Client: The target is a DUF1488 family protein: MNIYRHTFTAVCPNDAEVIVYSLEIRSPQMILVEHIKTATALIKEGYQEQIADELAERFGGDQVIKAVHQGVEIETVRLSG

The starting antibody Fv, with its heavy (HC) and light (LC) chains each numbered sequentially, is: VH: EVQLVQSGAEVKKPGESLKISCKGSGYTSSIRSIGWVRQMPGKGLEWMGIIYLKSGIARYSPSFQGQVTISADKSITTAYLQWSSLKASDTAMYYCARLTFQTGSGEEHWGQGTLVTVSS VL: DIVMTQTPLSSPVTLGQPASISCRSSQSLSPDGVEIYLYWLQQRPGQPPRLLIYEISNRASGVPDRFSGSGAGTDFTLKISRVEAEDVGVYYCMQDFQLPYTFGGGTKVEIK

The two are predicted to dock like this:
Amino acid sequence: MNIYRHTFTAVCPNDAEVIVYSLEIRSPQMILVEHIKTATALIKEGYQEQIADELAERFGGDQVIKAVHQGVEIETVRLSG
Amino acid sequence: EVQLVQSGAEVKKPGESLKISCKGSGYTSSIRSIGWVRQMPGKGLEWMGIIYLKSGIARYSPSFQGQVTISADKSITTAYLQWSSLKASDTAMYYCARLTFQTGSGEEHWGQGTLVTVSS
Amino acid sequence: DIVMTQTPLSSPVTLGQPASISCRSSQSLSPDGVEIYLYWLQQRPGQPPRLLIYEISNRASGVPDRFSGSGAGTDFTLKISRVEAEDVGVYYCMQDFQLPYTFGGGTKVEIK
């Protein structure tokens, strides 16, 4: 089991605000860190739940992303079955 | 194992609405998203968009943004492709696909296709 | 959008002879040396597409070893070492590097 943590940014579609996301992936399979860096860098814009779905699809495992939207911290969880 | 089964062929007139479906079966908990692909008669494949079942959020190719609606009912693992007003140029084969390209995985599934014919 | 350009548009081949299909992307699919965003699909007449090659060079389950993929950056190739009658169809490259996902225009392989 590896735990990967990464910070990235993406633009909120509603207000064009740059949002800082904290990603945690808990995976029983090895994931190359370059793949995590590339996949998150390619996310230019999106809603937090949409971003969570896209990363869960790409990497699997148990995932959490956190960000602050207009002063409210939102934690989005995606669990592997 | 995982199968995608689409609704049957449709014959429509311009201006009519239409909603076609793509239902997943088998290990449906492994289906995180469903994509839609258009193939016009004698033409190649065009990616239309994708819907993520958990969020219900769709992403569209720019060419299809505002032209169709992609939706889902996650309780039955079903995605939909919908037109409010069909045009003759919408005549095509429409495929749904589980285009989940998890790193290191070659897993992919396609529906059988839904032929939509729009003619006056 | 990433434009995927395939050549040739049609590849008539004598049975048992090789075929080679080229796909070029409008931008690099491996900017950091990660070469996993290129796929090849096969569509036999009257059938849905199926995955042939994933991540540039890996054969999908049940795909014969006469199919091989190679390439990097913007230039990718699918080769069929000895074309058989069942290989007739249209072949597409596809990228999942960024949304929208895009396909090449297709290459029709047929027996002459």
């Amino acid at each position: 089991m590896n735990i990967y943590r990464h910070t990235f940014t993406a633009v909120c579609p509603n207000d064009a605000e740059v949002i800082v996301y904290s990603l945690e992936i808990r995976s029983p399979q090895m994931i190359l860190v370059e793949h995590i860096k590339t996949a998150t860098a390619l996310i230019k814009e999106g809603y937090q739940e949409q971003i969570a779905d896209e990363l869960a699809e790409r990497f699997g495992g148990d995932q959490v992303i956190k960000a602050v939207h207009q002063g409210v911290e939102i934690e989005t969880v995606r669990l592997s079955g | 194992e995982v199968q995608l089964v689409q609704s049957g062929a449709e014959v429509k007139k311009p201006g009519e609405s239409l909603k076609i479906s793509c239902k997943g079966s088998g290990y449906t908990s492994s289906i995180r998203s469903i994509g839609w692909v258009r193939q016009m008669p004698g033409k190649g494949l065009e990616w239309m968009g994708i819907i993520y079942l958990k969020s219900g959020i769709a992403r569209y190719s720019p060419s299809f943004q505002g032209q169709v609606t992609i939706s889902a009912d996650k309780s039955i693992t079903t995605a939909y492709l919908q037109w409010s007003s069909l045009k003759a140029s919408d005549t095509a084969m429409y495929y749904c696909a589980r285009l989940t390209f998890q790193t290191g995985s070659g897993e992919e599934h396609w529906g059988q296709g839904t032929l939509v014919t729009v003619s006056s | 959008d990433i434009v995927m350009t395939q050549t040739p548009l049609s590849s008539p081949v004598t049975l048992g002879q090789p075929a080679s299909i080229s796909c070029r992307s409008s931008q690099s699919l491996s900017p950091d040396g990660v070469e996993i965003y290129l796929y090849w699909l096969q569509q036999r007449p009257g059938q849905p597409p199926r995955l042939l090659i994933y991540e540039i060079s890996n054969r999908a389950s049940g795909v014969p070893d006469r199919f091989s993929g190679s390439g990097a950056g913007t230039d990718f190739t699918l080769k069929i070492s000895r074309v058989e009658a069942e290989d007739v169809g249209v072949y597409y490259c596809m990228q999942d590097f960024q949304l929208p996902y895009t396909f090449g225009g297709g290459t029709k392989v047929e027996i002459k």

Consultant: All structures and binding outcomes here are computer predictions, not measurements.

Client: In the first trial, is HC S55Y predicted to bind the target more weakly than the starting design, or more strongly?

Consultant: More weakly, most likely. The serine in CDR-H2 lies against target E49 and hydrogen-bonds to D53 through both backbone and side chain. The variant cannot be placed reliably, but tyrosine may be too bulky here. The start remains the incumbent.

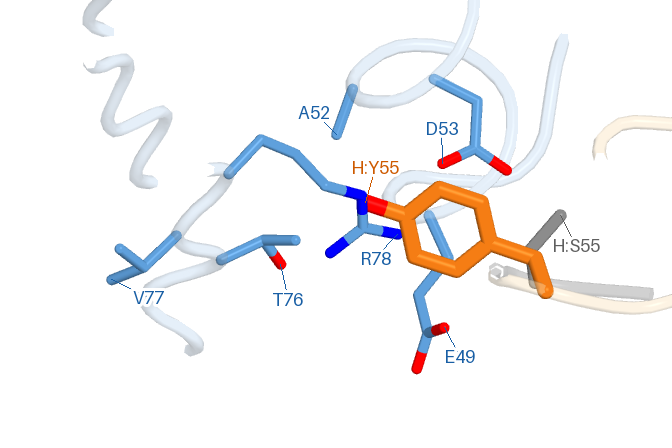
HC S55Y overlaid on the earlier pose near target E49, D53 and R78, with the old side chain gray, the new one orange and target residues blue. Dashes in these pictures mark polar contacts in a single prediction; the text follows the consensus of the predictions, so the two can differ.

Client: Is HC S33D an improvement or a regression?

Consultant: A large predicted regression. This CDR-H1 serine hydrogen-bonds to target E57. The variant has no dependable binding arrangement, plausibly because aspartate brings one negative charge up against another.

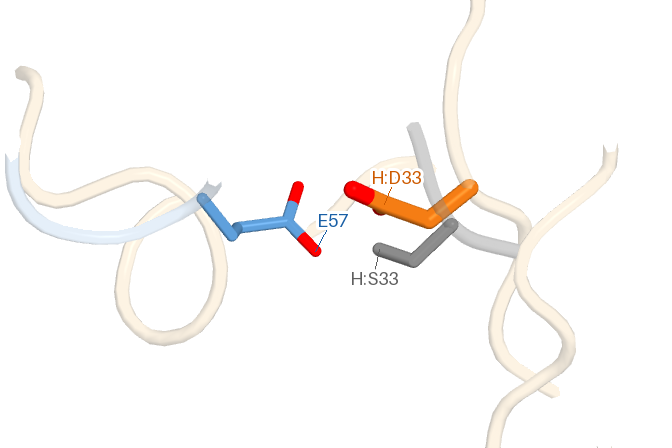
HC S33D overlaid on the earlier pose beside target E57.

Client: With HC K54A, does the binder become less sticky?

Consultant: No, it is predicted to be stickier, and becomes the incumbent. Both lysine and alanine rest against target R78, so the likely benefit is keeping that CDR-H2 contact without a positive charge beside the arginine.

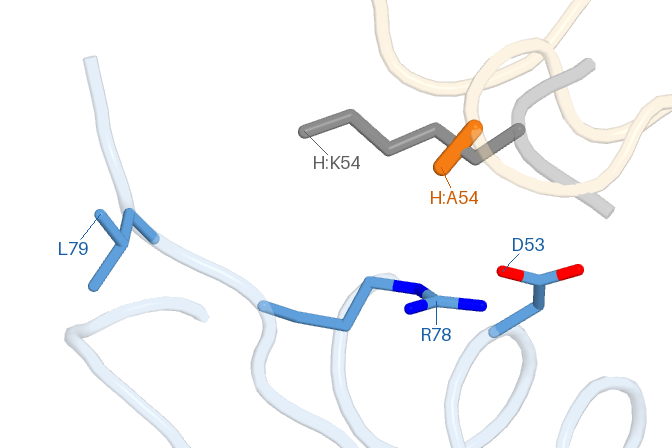
HC K54A with target D53, R78 and L79.

Client: Would LC D32L with LC Y37F hurt binding?

Consultant: No, the pair is expected to help, and both CDR-L1 substitutions carry forward. LC position 32 only grazes target T38 either way. The tyrosine touches target R58, whereas phenylalanine also reaches T38 and L42, perhaps fitting that partly nonpolar patch better without the hydroxyl. Elsewhere, HC R32, F101 and T103 gain contacts with target G60, E57 and F59 respectively, while HC Y52 loses target E54. Neither substitution can take the credit alone.

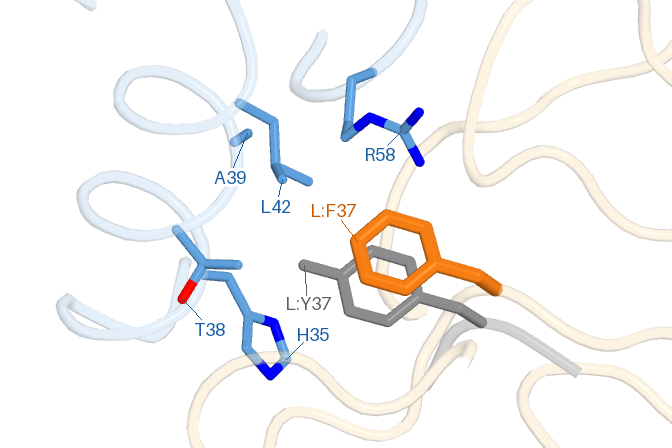
LC Y37F with target T38, L42 and R58.

Client: Compared with the incumbent, does HC L99K improve binding?

Consultant: No, predicted binding declines. Either residue only brushes target E57, but HC T103 loses its backbone hydrogen bond to target R58 and its contact with F59, and LC P31 leaves target T38. Lysine may disturb the shape of CDR-H3.

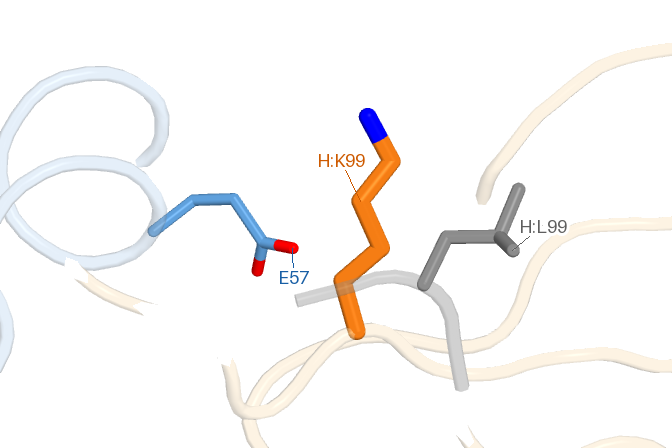
HC L99K beside target E57.

Client: With HC A54L and HC S55Y, does the binder hold on as well as before?

Consultant: No, it is expected to hold far less well. The incumbent's alanine touches target R78 and its serine hydrogen-bonds to D53. The variant has no trustworthy placement; two larger side chains may crowd CDR-H2 off the surface.

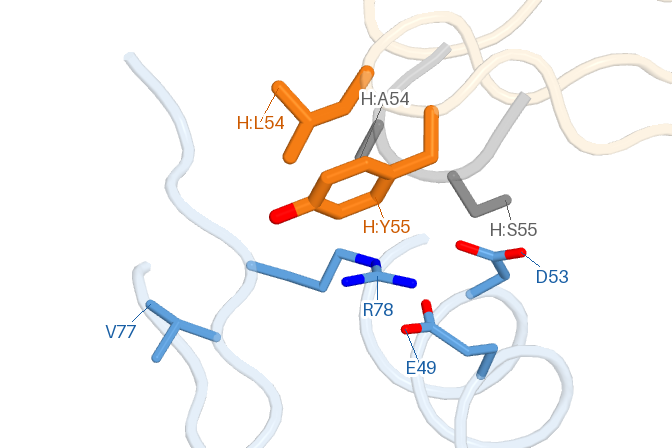
HC A54L and HC S55Y overlaid on the earlier pose near target E49, D53 and R78.

Client: Is HC R32V with LC F37N expected to bind more weakly or more strongly?

Consultant: Much more weakly, most likely. HC R32 lies against target A56 and G60 and hydrogen-bonds to the G61 backbone, while LC F37 covers target T38, L42 and R58. The variant's pose is uncertain, but valine presumably cannot replace the arginine's reach and bonding, nor asparagine the ring's surface.

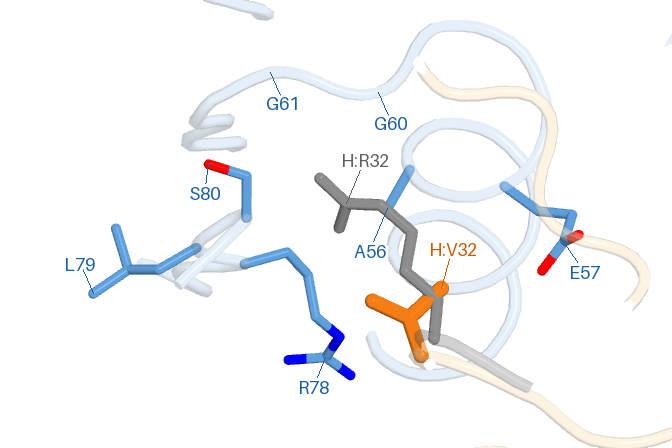
HC R32V overlaid on the earlier pose near target A56, G60 and G61.

Client: Is HC Y52N with HC T103L an improvement or a regression?

Consultant: A large regression in predicted binding. HC Y52 sits against target D53, and HC T103 touches target R58 and F59, bonding backbone to backbone with R58. No reliable arrangement emerges for the variant, so the damage cannot be assigned to either site.

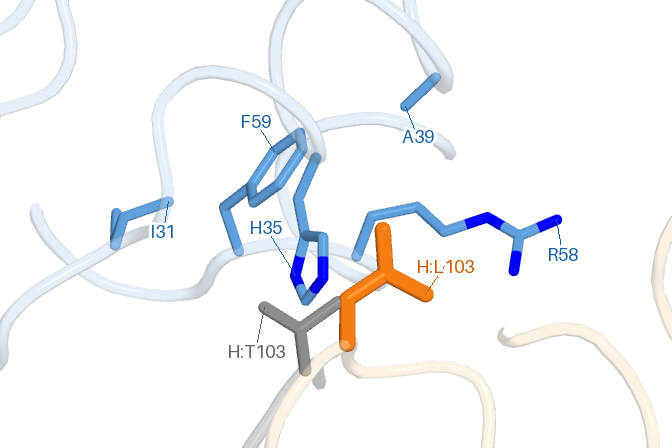
HC T103L with target H35, R58 and F59.

Client: Do HC Y52R and LC F97R make the binder less sticky?

Consultant: Yes, less sticky, by prediction. HC R52 keeps target D53 and adds a salt bridge to E57, LC R97 still touches target L42, and hydrogen bonds to target H35 appear elsewhere. However, HC R59 loses its salt bridge to target E54, and HC I57 and F101 lose contacts. Those losses, or a charge beside the nonpolar L42, may outweigh the gains.

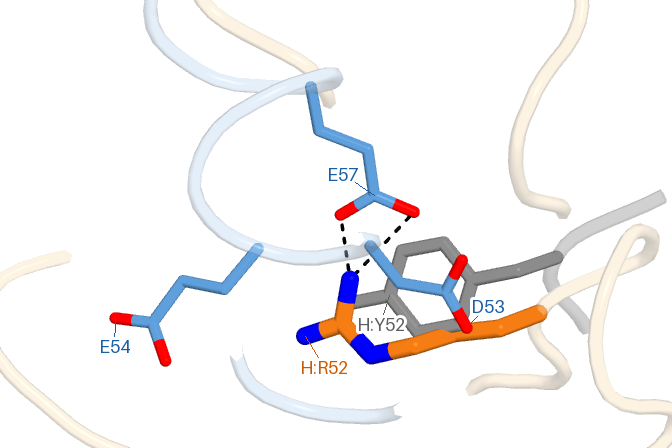
HC Y52R with target D53, E54 and E57.

Client: Would HC S33D hurt binding in the present incumbent?

Consultant: Yes, it is predicted to hurt badly again. The serine still hydrogen-bonds to target E57, and the variant again lacks a credible pose. Charge repulsion would explain the result in both backgrounds.

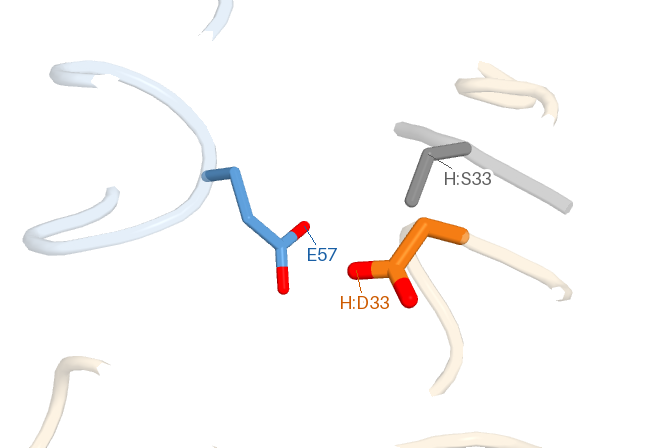
HC S33D beside target E57.

Client: Does LC V34I with LC F37L improve on the incumbent?

Consultant: No, computed binding declines. Isoleucine keeps the valine's contacts with target E34 and H35 but loses T38. Leucine only skims target R58, where phenylalanine lies against T38, L42 and R58. CDR-L1 seems to cover the helices less fully.

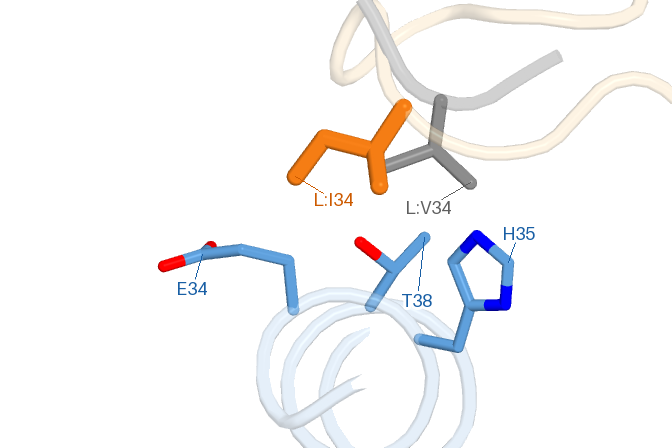
LC V34I with target E34, H35 and T38.

Client: With HC I57Y and HC Q102R, does the binder still hold on as well?

Consultant: No, it is predicted to hold less well. Tyrosine gains a hydrogen bond to target Q50 but gives up the isoleucine's contact with E49. Arginine keeps target R58 but loses the glutamine's contact with F59 and backbone hydrogen bond to E57. HC F101 and LC P31 also lose contacts, and the new bond apparently cannot compensate.

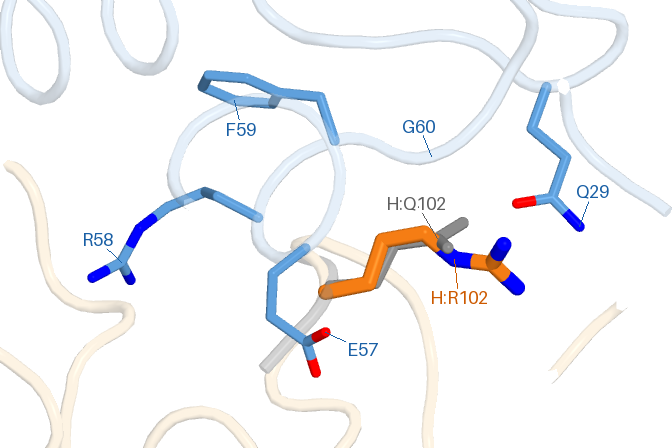
HC Q102R with target E57, R58 and F59.

Client: Is HC T103I predicted to bind more weakly than the incumbent, or more strongly?

Consultant: More strongly, most likely, and it carries forward. Isoleucine preserves this CDR-H3 position's backbone hydrogen bond to target R58 and its contacts with R58 and F59, while adding H35. Its larger nonpolar surface probably fills the space between the helices better, although HC I57 and LC P31 lose contacts.

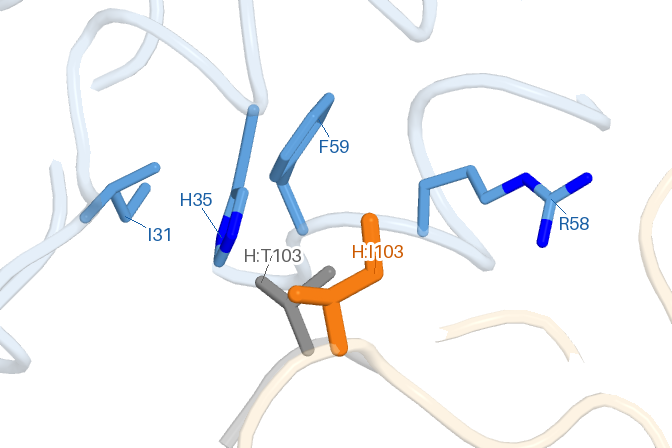
HC T103I with target H35, R58 and F59.

Client: Is LC F97W an improvement or a regression?

Consultant: A predicted regression. Either ring in CDR-L3 touches target L42, but with tryptophan the backbone hydrogen bond to target R58 disappears, and LC F37 also parts from that arginine. The bigger ring may displace its neighbors.

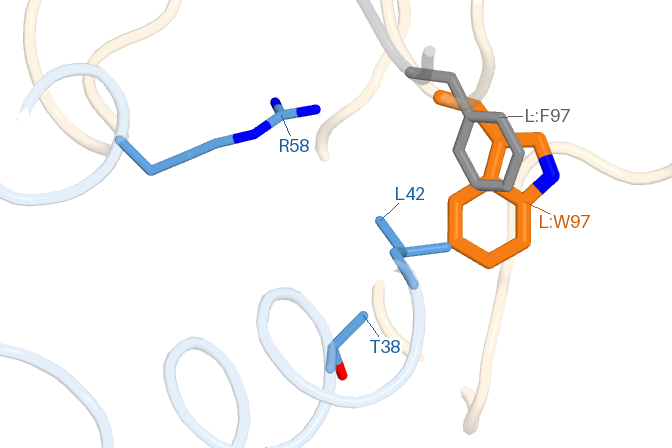
LC F97W with target T38, L42 and R58.

Client: With HC I103L, does the binder become less sticky?

Consultant: Yes, it is modelled as less sticky. Leucine keeps the same contacts with target H35, R58 and F59, including the backbone bond. Elsewhere, LC L32 gains target L42 and LC V34 loses target H35. The contacts offer no clear explanation, though isoleucine's branching may fit better.

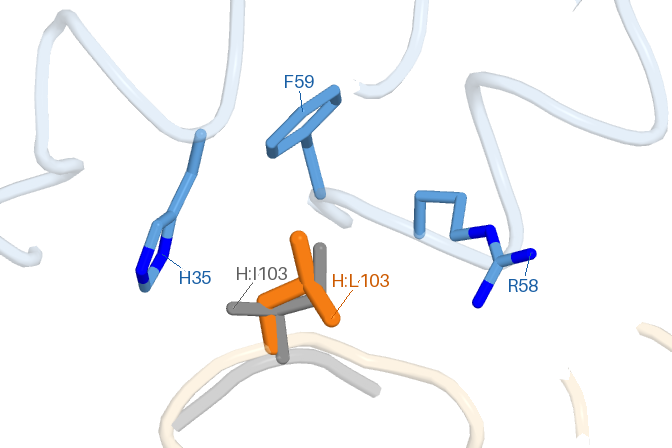
HC I103L with target H35, R58 and F59.

Client: Would LC P31E hurt how the binder sticks?

Consultant: No, it is actually expected to help, and it joins the incumbent. The proline has no consistent target contact at this stage. Glutamate makes a backbone hydrogen bond to target T38, lies along T38, A41 and L42, and forms a salt bridge with K44. Its length and charge appear well matched to the site. Next door, LC L32 shifts from target T38 to K37.

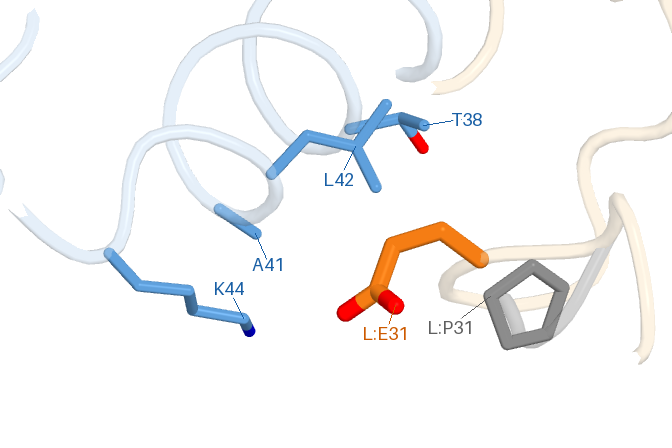
LC P31E with target T38, A41, L42 and K44.

Client: Does HC Y52S with LC L32I improve binding over the incumbent?

Consultant: No, predicted binding declines. Serine keeps the tyrosine's contact with target D53 and adds a hydrogen bond, but isoleucine only grazes target K37, T38 and A41, where leucine rests on K37. HC R32 also loses target G60. Looser packing at either site could be responsible.

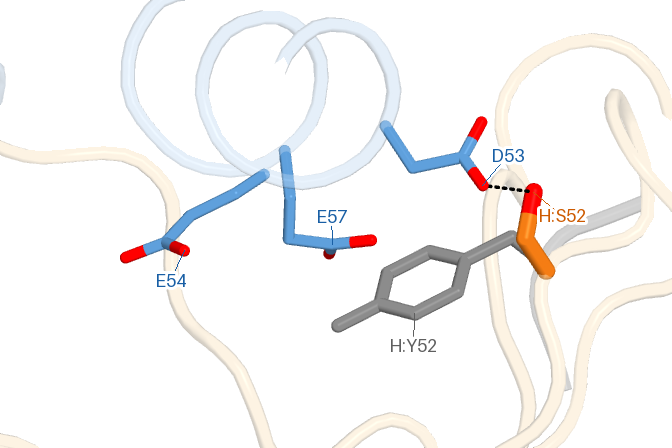
HC Y52S with target D53, E54 and E57.

Client: Which design is best overall?

Consultant: The one carrying HC K54A and T103I with LC P31E, D32L and Y37F. It is predicted to bind far better than the start, and its interface is modelled with confidence. Its sequence is: VH: EVQLVQSGAEVKKPGESLKISCKGSGYTSSIRSIGWVRQMPGKGLEWMGIIYLASGIARYSPSFQGQVTISADKSITTAYLQWSSLKASDTAMYYCARLTFQIGSGEEHWGQGTLVTVSS VL: DIVMTQTPLSSPVTLGQPASISCRSSQSLSELGVEIFLYWLQQRPGQPPRLLIYEISNRASGVPDRFSGSGAGTDFTLKISRVEAEDVGVYYCMQDFQLPYTFGGGTKVEIK

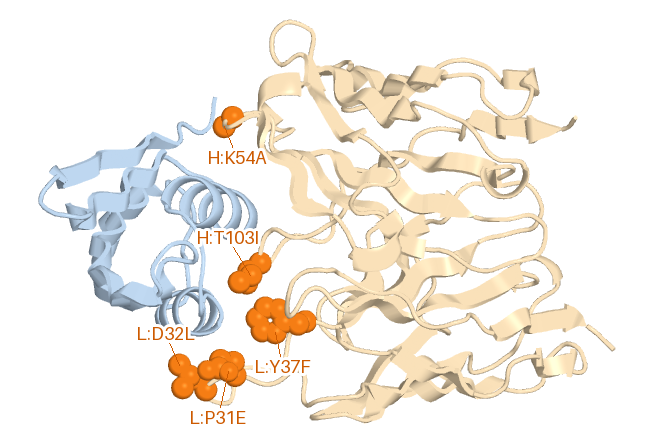
The whole final complex, with the target pale blue, the binder pale orange and side chains that differ from the start as orange spheres.

Client: What does this target want from a binder?

Consultant: Along the target's acidic helix, the predictions favor small hydrogen-bonding side chains, HC S33 for target E57 and HC S55 for target D53, plus a positive HC R59 for target E54. Beside target R78, they prefer a small, neutral HC A54. Keeping HC R32, Y52 and Q102 looks prudent, although their replacements appear only in pairs.

Target R58 is the hub, held by a salt bridge from LC D96, a backbone bond from HC I103 and the ring of LC F37. Around it, the predictions favor nonpolar side chains of particular shapes: isoleucine at HC 103 and phenylalanine at LC 37 and 97. Nearby, they favor LC L32 and V34 against the adjoining helix, and an acidic LC E31 reaching target K44.

They argue against aspartate at HC 33, lysine at HC 54 or 99, tyrosine at HC 55 and tryptophan at LC 97, and against gaining a hydrogen bond or salt bridge at the expense of the surrounding contacts.